# Tuning a minibinder against a Psq helix-turn-helix protein

The target is a helix-turn-helix, Psq domain protein from Candidatus Erwinia dacicola: MEKKMEYRKENKFAFDEVRKESFIRRLKSVIGERSIRAAAKEWGLSFSTLNNYITRGTEPSFVAMQAIAFAEGISLDWLAFGTDDSNMNHPNEGP

The starting design is an 82-residue minibinder: PSDMEELEEELVVMLEFMESGKLSDKLVDYQISYLKSKIKKKYKEKSIKKLKDFIKEVKSKGYSKHPLVIKLIKLIEKLENQ

A model of the two together, with the target as the first chain:
Amino acid sequence: MEKKMEYRKENKFAFDEVRKESFIRRLKSVIGERSIRAAAKEWGLSFSTLNNYITRGTEPSFVAMQAIAFAEGISLDWLAFGTDDSNMNHPNEGP
Amino acid sequence: PSDMEELEEELVVMLEFMESGKLSDKLVDYQISYLKSKIKKKYKEKSIKKLKDFIKEVKSKGYSKHPLVIKLIKLIEKLENQ
């Protein structure tokens, strides 16, 4: 049992379909009404990088997440992990 | 060149977070998982060299026992045994 839990723990941070969908949802909410091009420019990201996060669910780099979190004044941990609760509508967190 | 430059940027940011006390255990685990998924077989040897050089730098700054170092060493061992 514990060995099985360790395998699951190691895979818990994998960028699977559930984490992709949750991340895309959070990222869209952070972009808000801005175009992808405008948000990318503000964050120092290329359009293609940000567009791939939104449209293809590309796994975000730490560098990209830090740039977004810093520019938006939000928690990097929230952006990266959000919450896994069924409680939605968590308030935005500042840094 | 772009894949190796991206790796270097990731390592630089990780060091900055570690030095400021902001590199949580969850962020370390995320980054190890990210690096596992991004290190291509064709760049394995170059990536190992970059990781070893980074570990030397981190140790020289006094962080030899940080969880990031321990987990990076394990990642290198896995890469070397492929």

The site is a largely nonpolar patch built from the target's helical residues Phe62, Val63, Met65, Gln66, Leu76, Ala80 and Phe81. Around it lie Asp77 and loop residues including Phe13, Ala14, Glu59, Pro60 and Ser61. The binder meets it mainly with its first two helices.

All structures and binding changes here are a computer model's predictions, not observations. Each mutant is compared with the parent sequence, meaning the best design up to that point.

## L27D

The L27D form of the binder is predicted to grip the target less tightly. In the parent, Leu27 on helix 2 nestles against the target's Phe62, Leu76 and Phe81. With aspartate there, the model finds no reliable way to dock the binder, probably because burying a charge among oily side chains is costly. Leu27 stays.

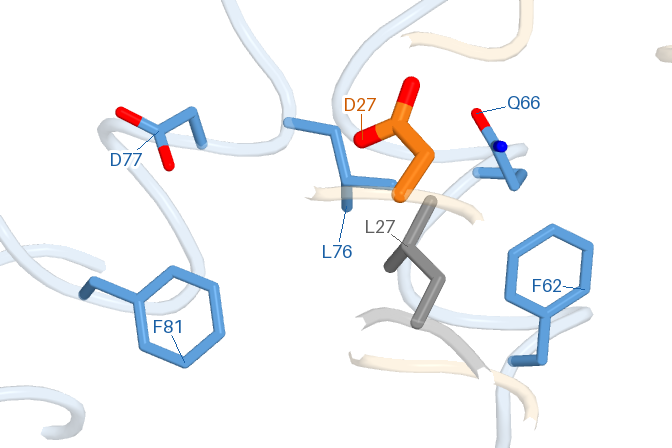
L27D overlaid on the parent's pose near target Phe62, Leu76 and Phe81, with the old side chain gray, the new one orange and target residues blue. Here and below, any dashes link polar atoms that lie close in one sampled model; the text counts only contacts that most of the models share.

## E9D and E10K

Once E9D and E10K are made, the binder is expected to hold the target more loosely than the parent does. On helix 1, Glu9 only grazes the target's Val63, but Glu10 hydrogen-bonds to the target's Ser61 and to the backbone of Phe62 and Val63. The mutant has no dependable bound arrangement. Reversing the charge at position 10 is the likelier cause, though the pair cannot be separated, and neither is kept.

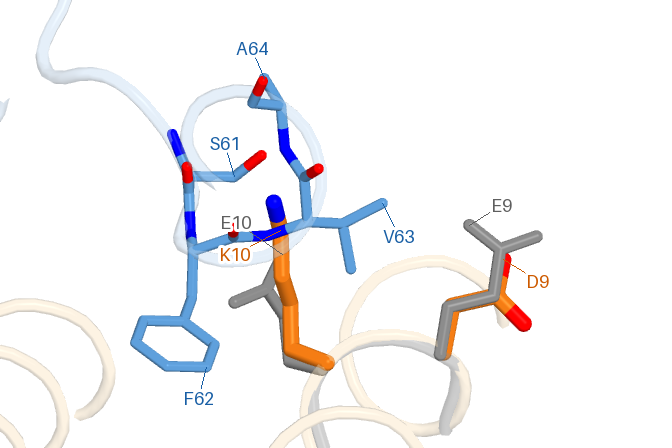
E9D and E10K overlaid on the parent's pose beside target Ser61, Phe62 and Val63.

## Y30K

Next comes Y30K, whose predicted binding is weaker than the parent's. Tyr30, on helix 2, rests against the target's Met65 and Phe81 and hydrogen-bonds to the backbone of Pro60. The lysine mutant cannot be placed with confidence, which suggests that a charged tip is unwelcome in this nonpolar spot. The parent is unchanged.

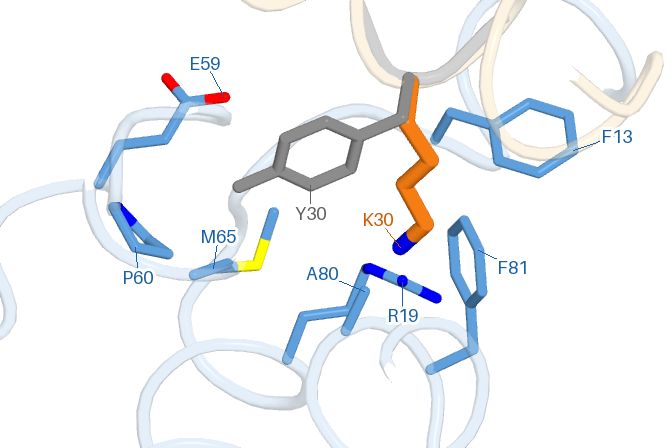
Y30K overlaid on the parent's pose near target Pro60, Met65 and Phe81.

## Y30M

With Y30M, the computed interface is better than the parent's. Methionine gives up the hydrogen bond to the target's Pro60, but keeps Met65 and Phe81 and also reaches Phe62 and Ala80. The binder's Lys26 gains contact with the target's Phe13 too. A flexible, uncharged side chain seems to fit this hollow better than a rigid ring. This mutant becomes the parent sequence.

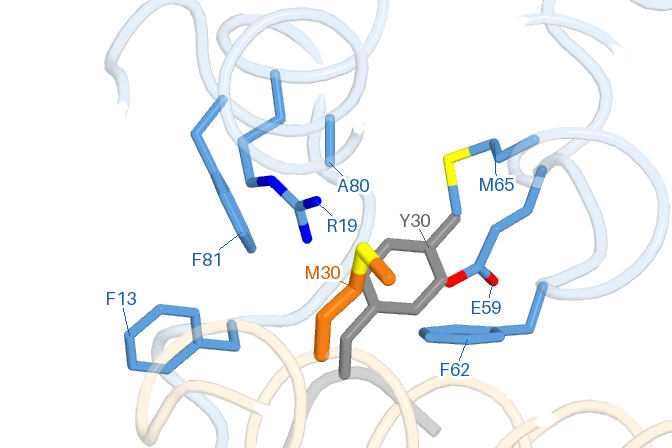
Y30M among target Phe62, Met65, Ala80 and Phe81.

## E10R, L27F and K36L

Together, E10R, L27F and K36L are predicted to be very harmful to binding, and no trustworthy complex emerges. Arginine replaces the hydrogen-bonding Glu10, while phenylalanine may crowd the space Leu27 fills between the target's Phe62, Leu76 and Phe81. Lys36, on helix 2, only skims the target's Asn11 in the parent. The blame cannot be divided, and all three are dropped.

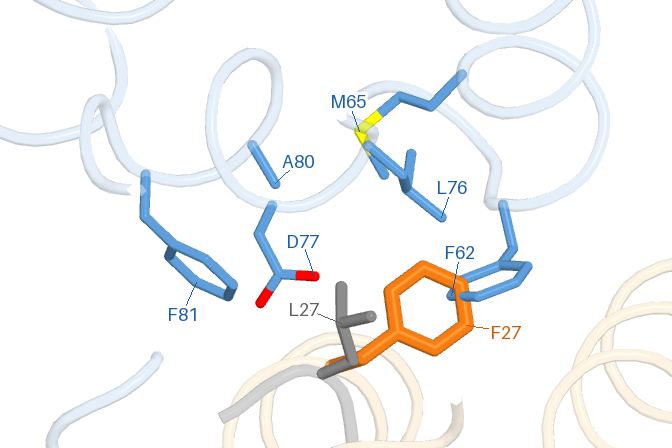
L27F overlaid on the parent's pose near target Phe62, Leu76 and Phe81.

## K26Y and D29F

The mutant carrying K26Y and D29F grips the target far less tightly in the model. On helix 2, Lys26 and Asp29 both lean on the target's Phe13, and Lys26 also meets Phe81. Adding rings beside rings can look attractive, yet the docking becomes uncertain. There may be too little room for one or both, and neither is kept.

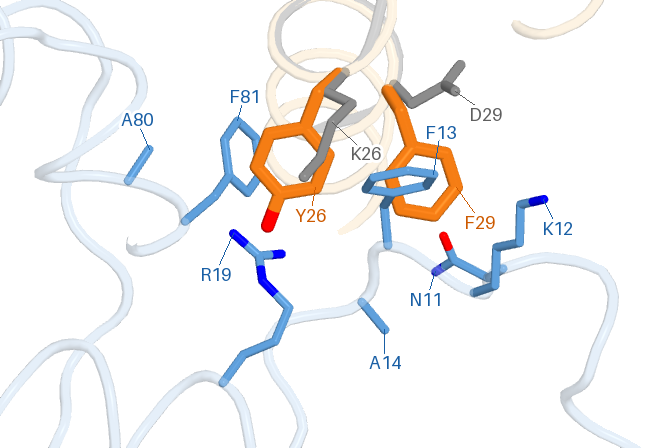
K26Y and D29F overlaid on the parent's pose near target Phe13 and Phe81.

## E10W

With E10W in place, the binder is expected to hold on much more loosely, and it has no convincing pose. Glu10 sits where the target's Phe62 and Val63 begin a helix, a place where backbone NH groups typically lack partners. A carboxylate can accept their hydrogen bonds, whereas tryptophan's bulky ring cannot, which probably explains the loss. Glu10 stays.

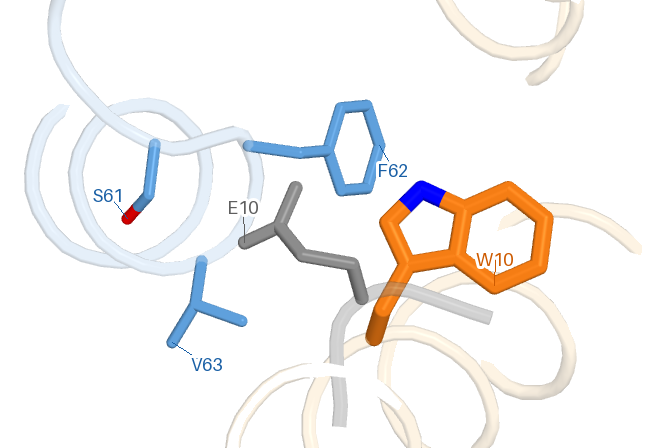
E10W beside target Ser61, Phe62 and Val63.

## F17L and Y43D

For the combination of F17L and Y43D, predicted binding is stronger than the parent's. Phe17, on helix 1, touches the target's Phe62, Gln66 and Leu76, while leucine keeps only Leu76. Position 43 lies in a loop and makes no lasting target contact in either form. The binder's Met30 picks up the target's Arg19, but the contacts do not clearly explain the gain. Both substitutions enter the parent sequence.

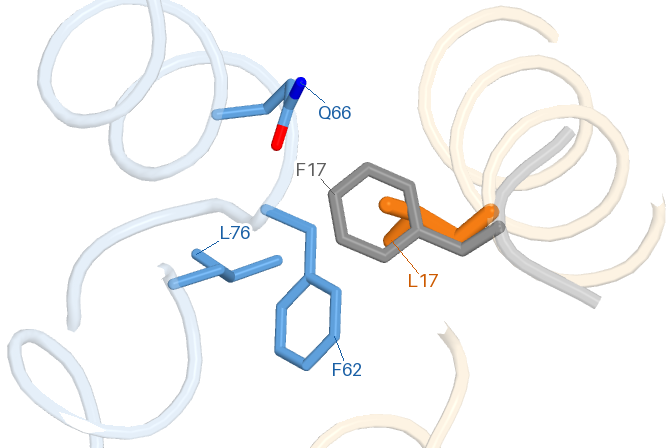
F17L near target Phe62, Gln66 and Leu76.

## V13A

The modelled interface for V13A is worse than the parent's. Val13, on helix 1, lies against the target's Phe62, Val63 and Gln66, whereas alanine only brushes the last two. The binder's Leu17 now reaches Phe62 and Gln66, but its Glu10 loses its side-on contact with Val63. With leucine at 17, shrinking position 13 seems to leave this patch underfilled. The parent keeps valine.

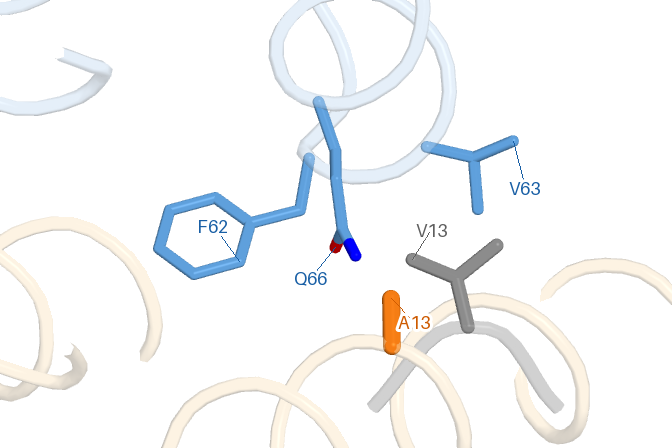
V13A beside target Phe62, Val63 and Gln66.

## Y34K

Y34K is predicted to do serious harm to binding. Tyr34, on helix 2, lies along the target's Glu59, Pro60 and Ser61. Lysine might in principle pair with Glu59, but the mutant does not settle into a credible complex. The ring's broad contact with the loop is probably worth more than a possible salt bridge. Tyr34 stays.

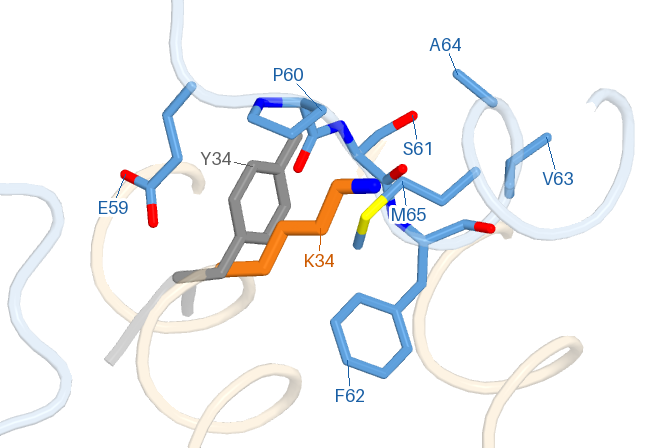
Y34K overlaid on the parent's pose along target Glu59, Pro60 and Ser61.

## E10Q

The E10Q binder is computed to grip far less tightly. Glutamine still hydrogen-bonds to the backbone of the target's Phe62 and Val63, though it no longer rests on Ser61. Elsewhere, the binder's Leu17 gains the target's Phe62 and its Met30 loses Arg19.

So large a loss from so similar a shape points to the charge. The start of a helix carries a partial positive charge, which should favor glutamate over a neutral amide. The substitution is dropped.

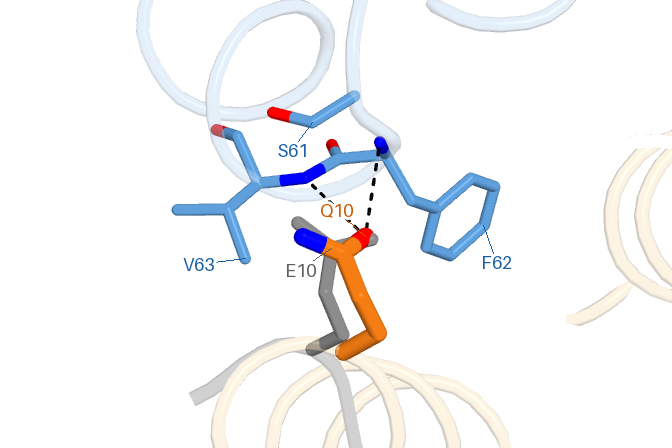
E10Q beside target Ser61, Phe62 and Val63.

## V13A and I73E

Once V13A and I73E are made, the predicted hold on the target is looser than the parent's. Ala13 again only grazes the target's Val63 and Gln66, with the binder's Leu17 taking up Phe62 and Gln66, and Met30 loses the target's Arg19. Position 73, on helix 4, has no regular target contact before or after. The result resembles V13A alone, so I73E offers no evident rescue. Neither is kept.

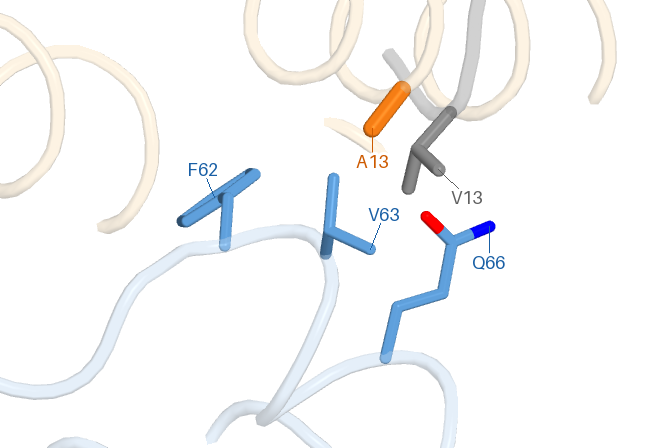
V13A, from the mutant that also carries I73E, near target Phe62, Val63 and Gln66.

## K22Q and M30H

With K22Q and M30H, modelled binding is far weaker than the parent's. Lys22, in a loop, gives up only a faint contact with the target's Asp77. Met30 touches the target's Arg19, Phe62, Met65, Ala80 and Phe81, and histidine retains just Phe81. The binder's Ser33 also loses its hold on the target's Phe13. A polar ring poorly filling the nonpolar hollow is the likelier cause, although it is not tested alone. The parent stands.

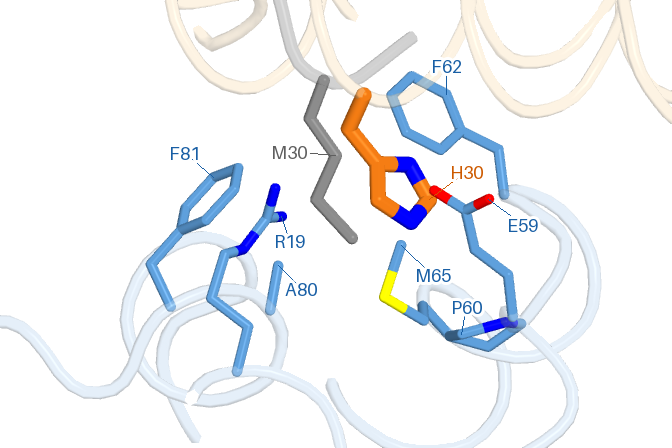
M30H among target Arg19, Phe62, Met65, Ala80 and Phe81.

## V13A, L17F and K46E

The interface with V13A, L17F and K46E is predicted to be better than the parent's. The restored Phe17 spans the target's Phe62, Gln66 and Leu76, and Ala13 now sits properly against Phe62 and Val63. The binder's Leu23 gains Phe62 as Leu27 lets go of it, while Glu10 no longer rests on Val63, nor Met30 on Arg19. Position 46, on helix 3, makes no consistent target contact either way.

Alanine at 13 may work when a larger neighbor at 17 fills the space, though a contribution from K46E cannot be excluded. All three pass into the parent sequence.

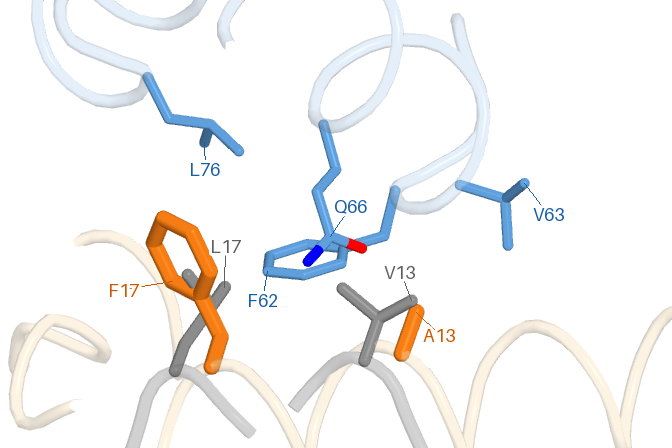
V13A and L17F beside target Phe62, Val63, Gln66 and Leu76.

## A13G and L27I

In the model, A13G and L27I together are very damaging to binding. Glycine gives up alanine's snug contact with the target's Phe62 and Val63, and it also tends to destabilize helices. Ile27 keeps the target's Leu76, Asp77 and Phe81 and adds Phe62, but the binder's Leu23 loses Phe62. Either the missing methyl group or isoleucine's different branching could be responsible. Both are discarded.

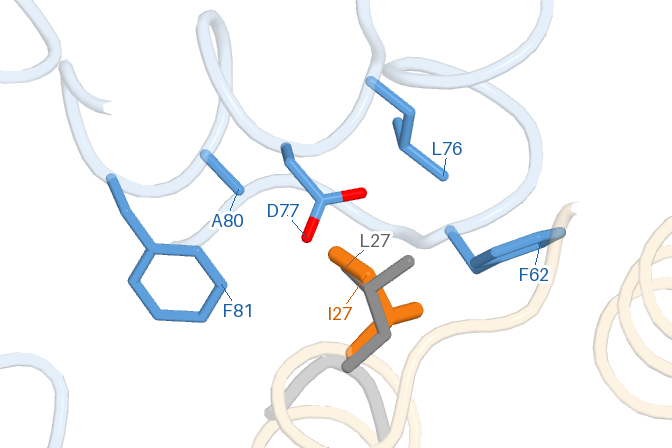
L27I among target Phe62, Leu76, Asp77 and Phe81.

## E10Y and Y34F

The form with E10Y and Y34F is predicted to grip much less tightly, and its placement is unreliable. Tyrosine removes the carboxylate that bonds to the backbone of the target's Phe62 and Val63, while Y34F removes only a hydroxyl from the ring beside Glu59 and Ser61. The single substitutions at position 10 make E10Y the main suspect, leaving Y34F's own effect unknown. Neither is adopted.

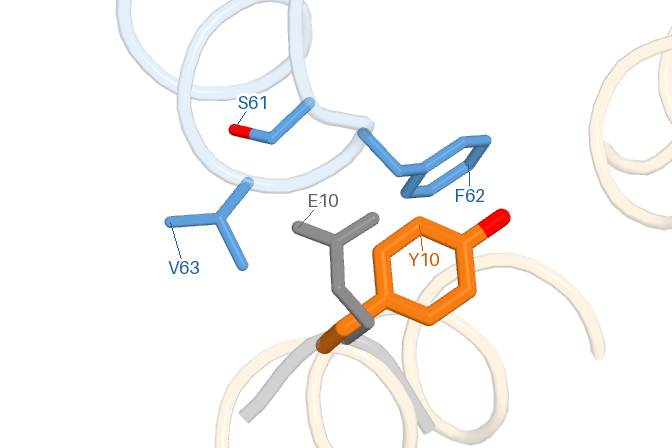
E10Y overlaid on the parent's pose beside target Ser61, Phe62 and Val63.

## E9V, A13N and S37Y

After E9V, A13N and S37Y, the binder is expected to hold the target far more loosely, with no clear docking position. In the parent, Glu9 and Ser37 make only glancing contact with the target's Val63 and Glu59, respectively. Asparagine puts a polar group where Ala13 meets the target's Phe62 and Val63. That is a plausible cause, though the bulky Tyr37 could also interfere. The parent is retained.

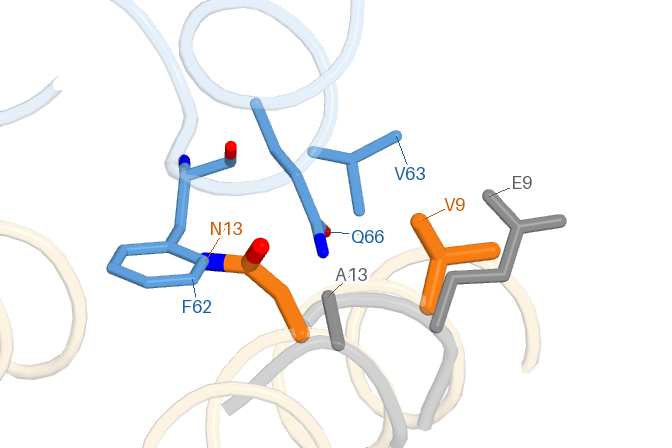
A13N and E9V overlaid on the parent's pose near target Phe62, Val63 and Gln66.

## S33F

For S33F, computed binding is much weaker than the parent's. Ser33, on helix 2, touches the target's Phe13 and hydrogen-bonds to its backbone. Phenylalanine contacts both Phe13 and Ala14 but cannot make that bond. The extra nonpolar surface apparently fails to repay the loss of a small, well-placed hydroxyl. Ser33 stays.

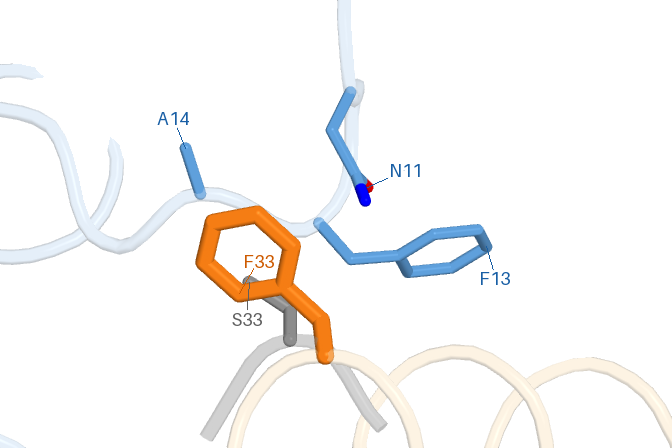
S33F beside target Phe13 and Ala14.

## A13E, L27V and Y34R

With A13E, L27V and Y34R, the predicted interface is far worse than the parent's, and the model cannot dock the binder with any certainty. Glutamate brings a charge to the target's Phe62 and Val63, valine shortens the reach toward Leu76 and Phe81, and arginine replaces the ring along Glu59 and Ser61. Any of these could hurt, and none is kept.

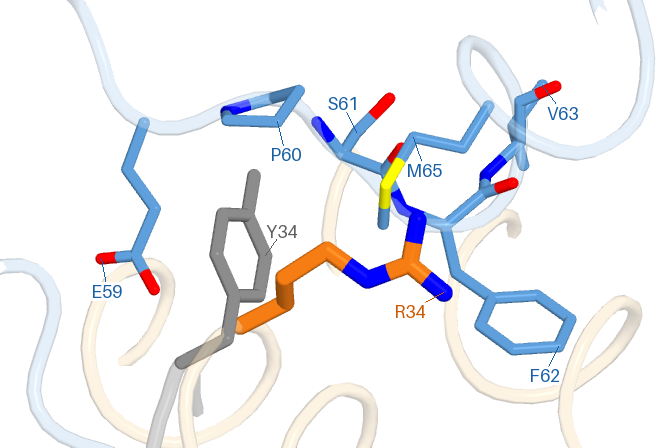
Y34R overlaid on the parent's pose along target Glu59, Pro60 and Ser61.

## The resulting design

The best design overall is: PSDMEELEEELVAMLEFMESGKLSDKLVDMQISYLKSKIKKKDKEESIKKLKDFIKEVKSKGYSKHPLVIKLIKLIEKLENQ

It carries V13A, Y30M, Y43D and K46E, with position 17 back at its original phenylalanine. Its predicted binding is far better than the starting design's, and the model is confident in its interface. Only Y30M shows a benefit as a single substitution.

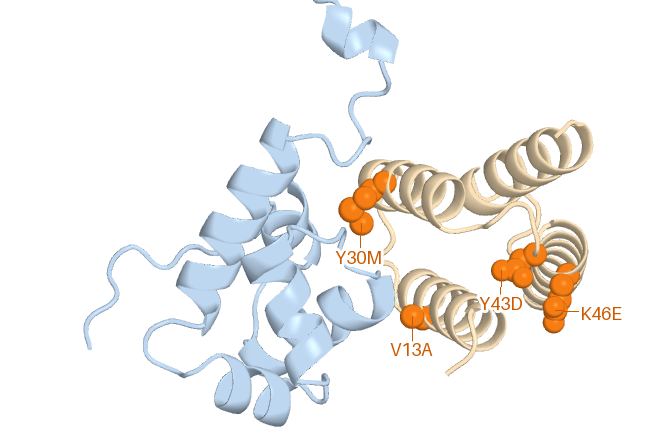
The whole final complex, with the target pale blue, the binder pale orange and side chains that differ from the start as orange spheres.

## What this target wants from a binder

The predictions favor a fitted nonpolar center. Binder Met14, Phe17, Leu23, Leu27 and Met30 cover the patch formed by the target's Phe62, Met65, Leu76, Ala80 and Phe81. Methionine does best of the residues tried at 30, and no mutant replacing Leu27 improves on its parent. Positions 13 and 17 are best chosen together, since alanine at 13 does poorly beside leucine but belongs to the best design beside phenylalanine.

Around that center, the model favors glutamate at binder position 10, bonded to the backbone of the target's Phe62 and Val63, where even glutamine falls far short. It also favors a small hydrogen-bonding serine at 33 against the target's Phe13, and tyrosine at 34 along the loop from Glu59 to Ser61.

The predictions argue against charged or polar replacements at 27 and 30, any loss of the negative charge at 10, and a positive residue at 34. They also discourage adding large rings at 33, or at 26 and 29 together, beside the target's Phe13.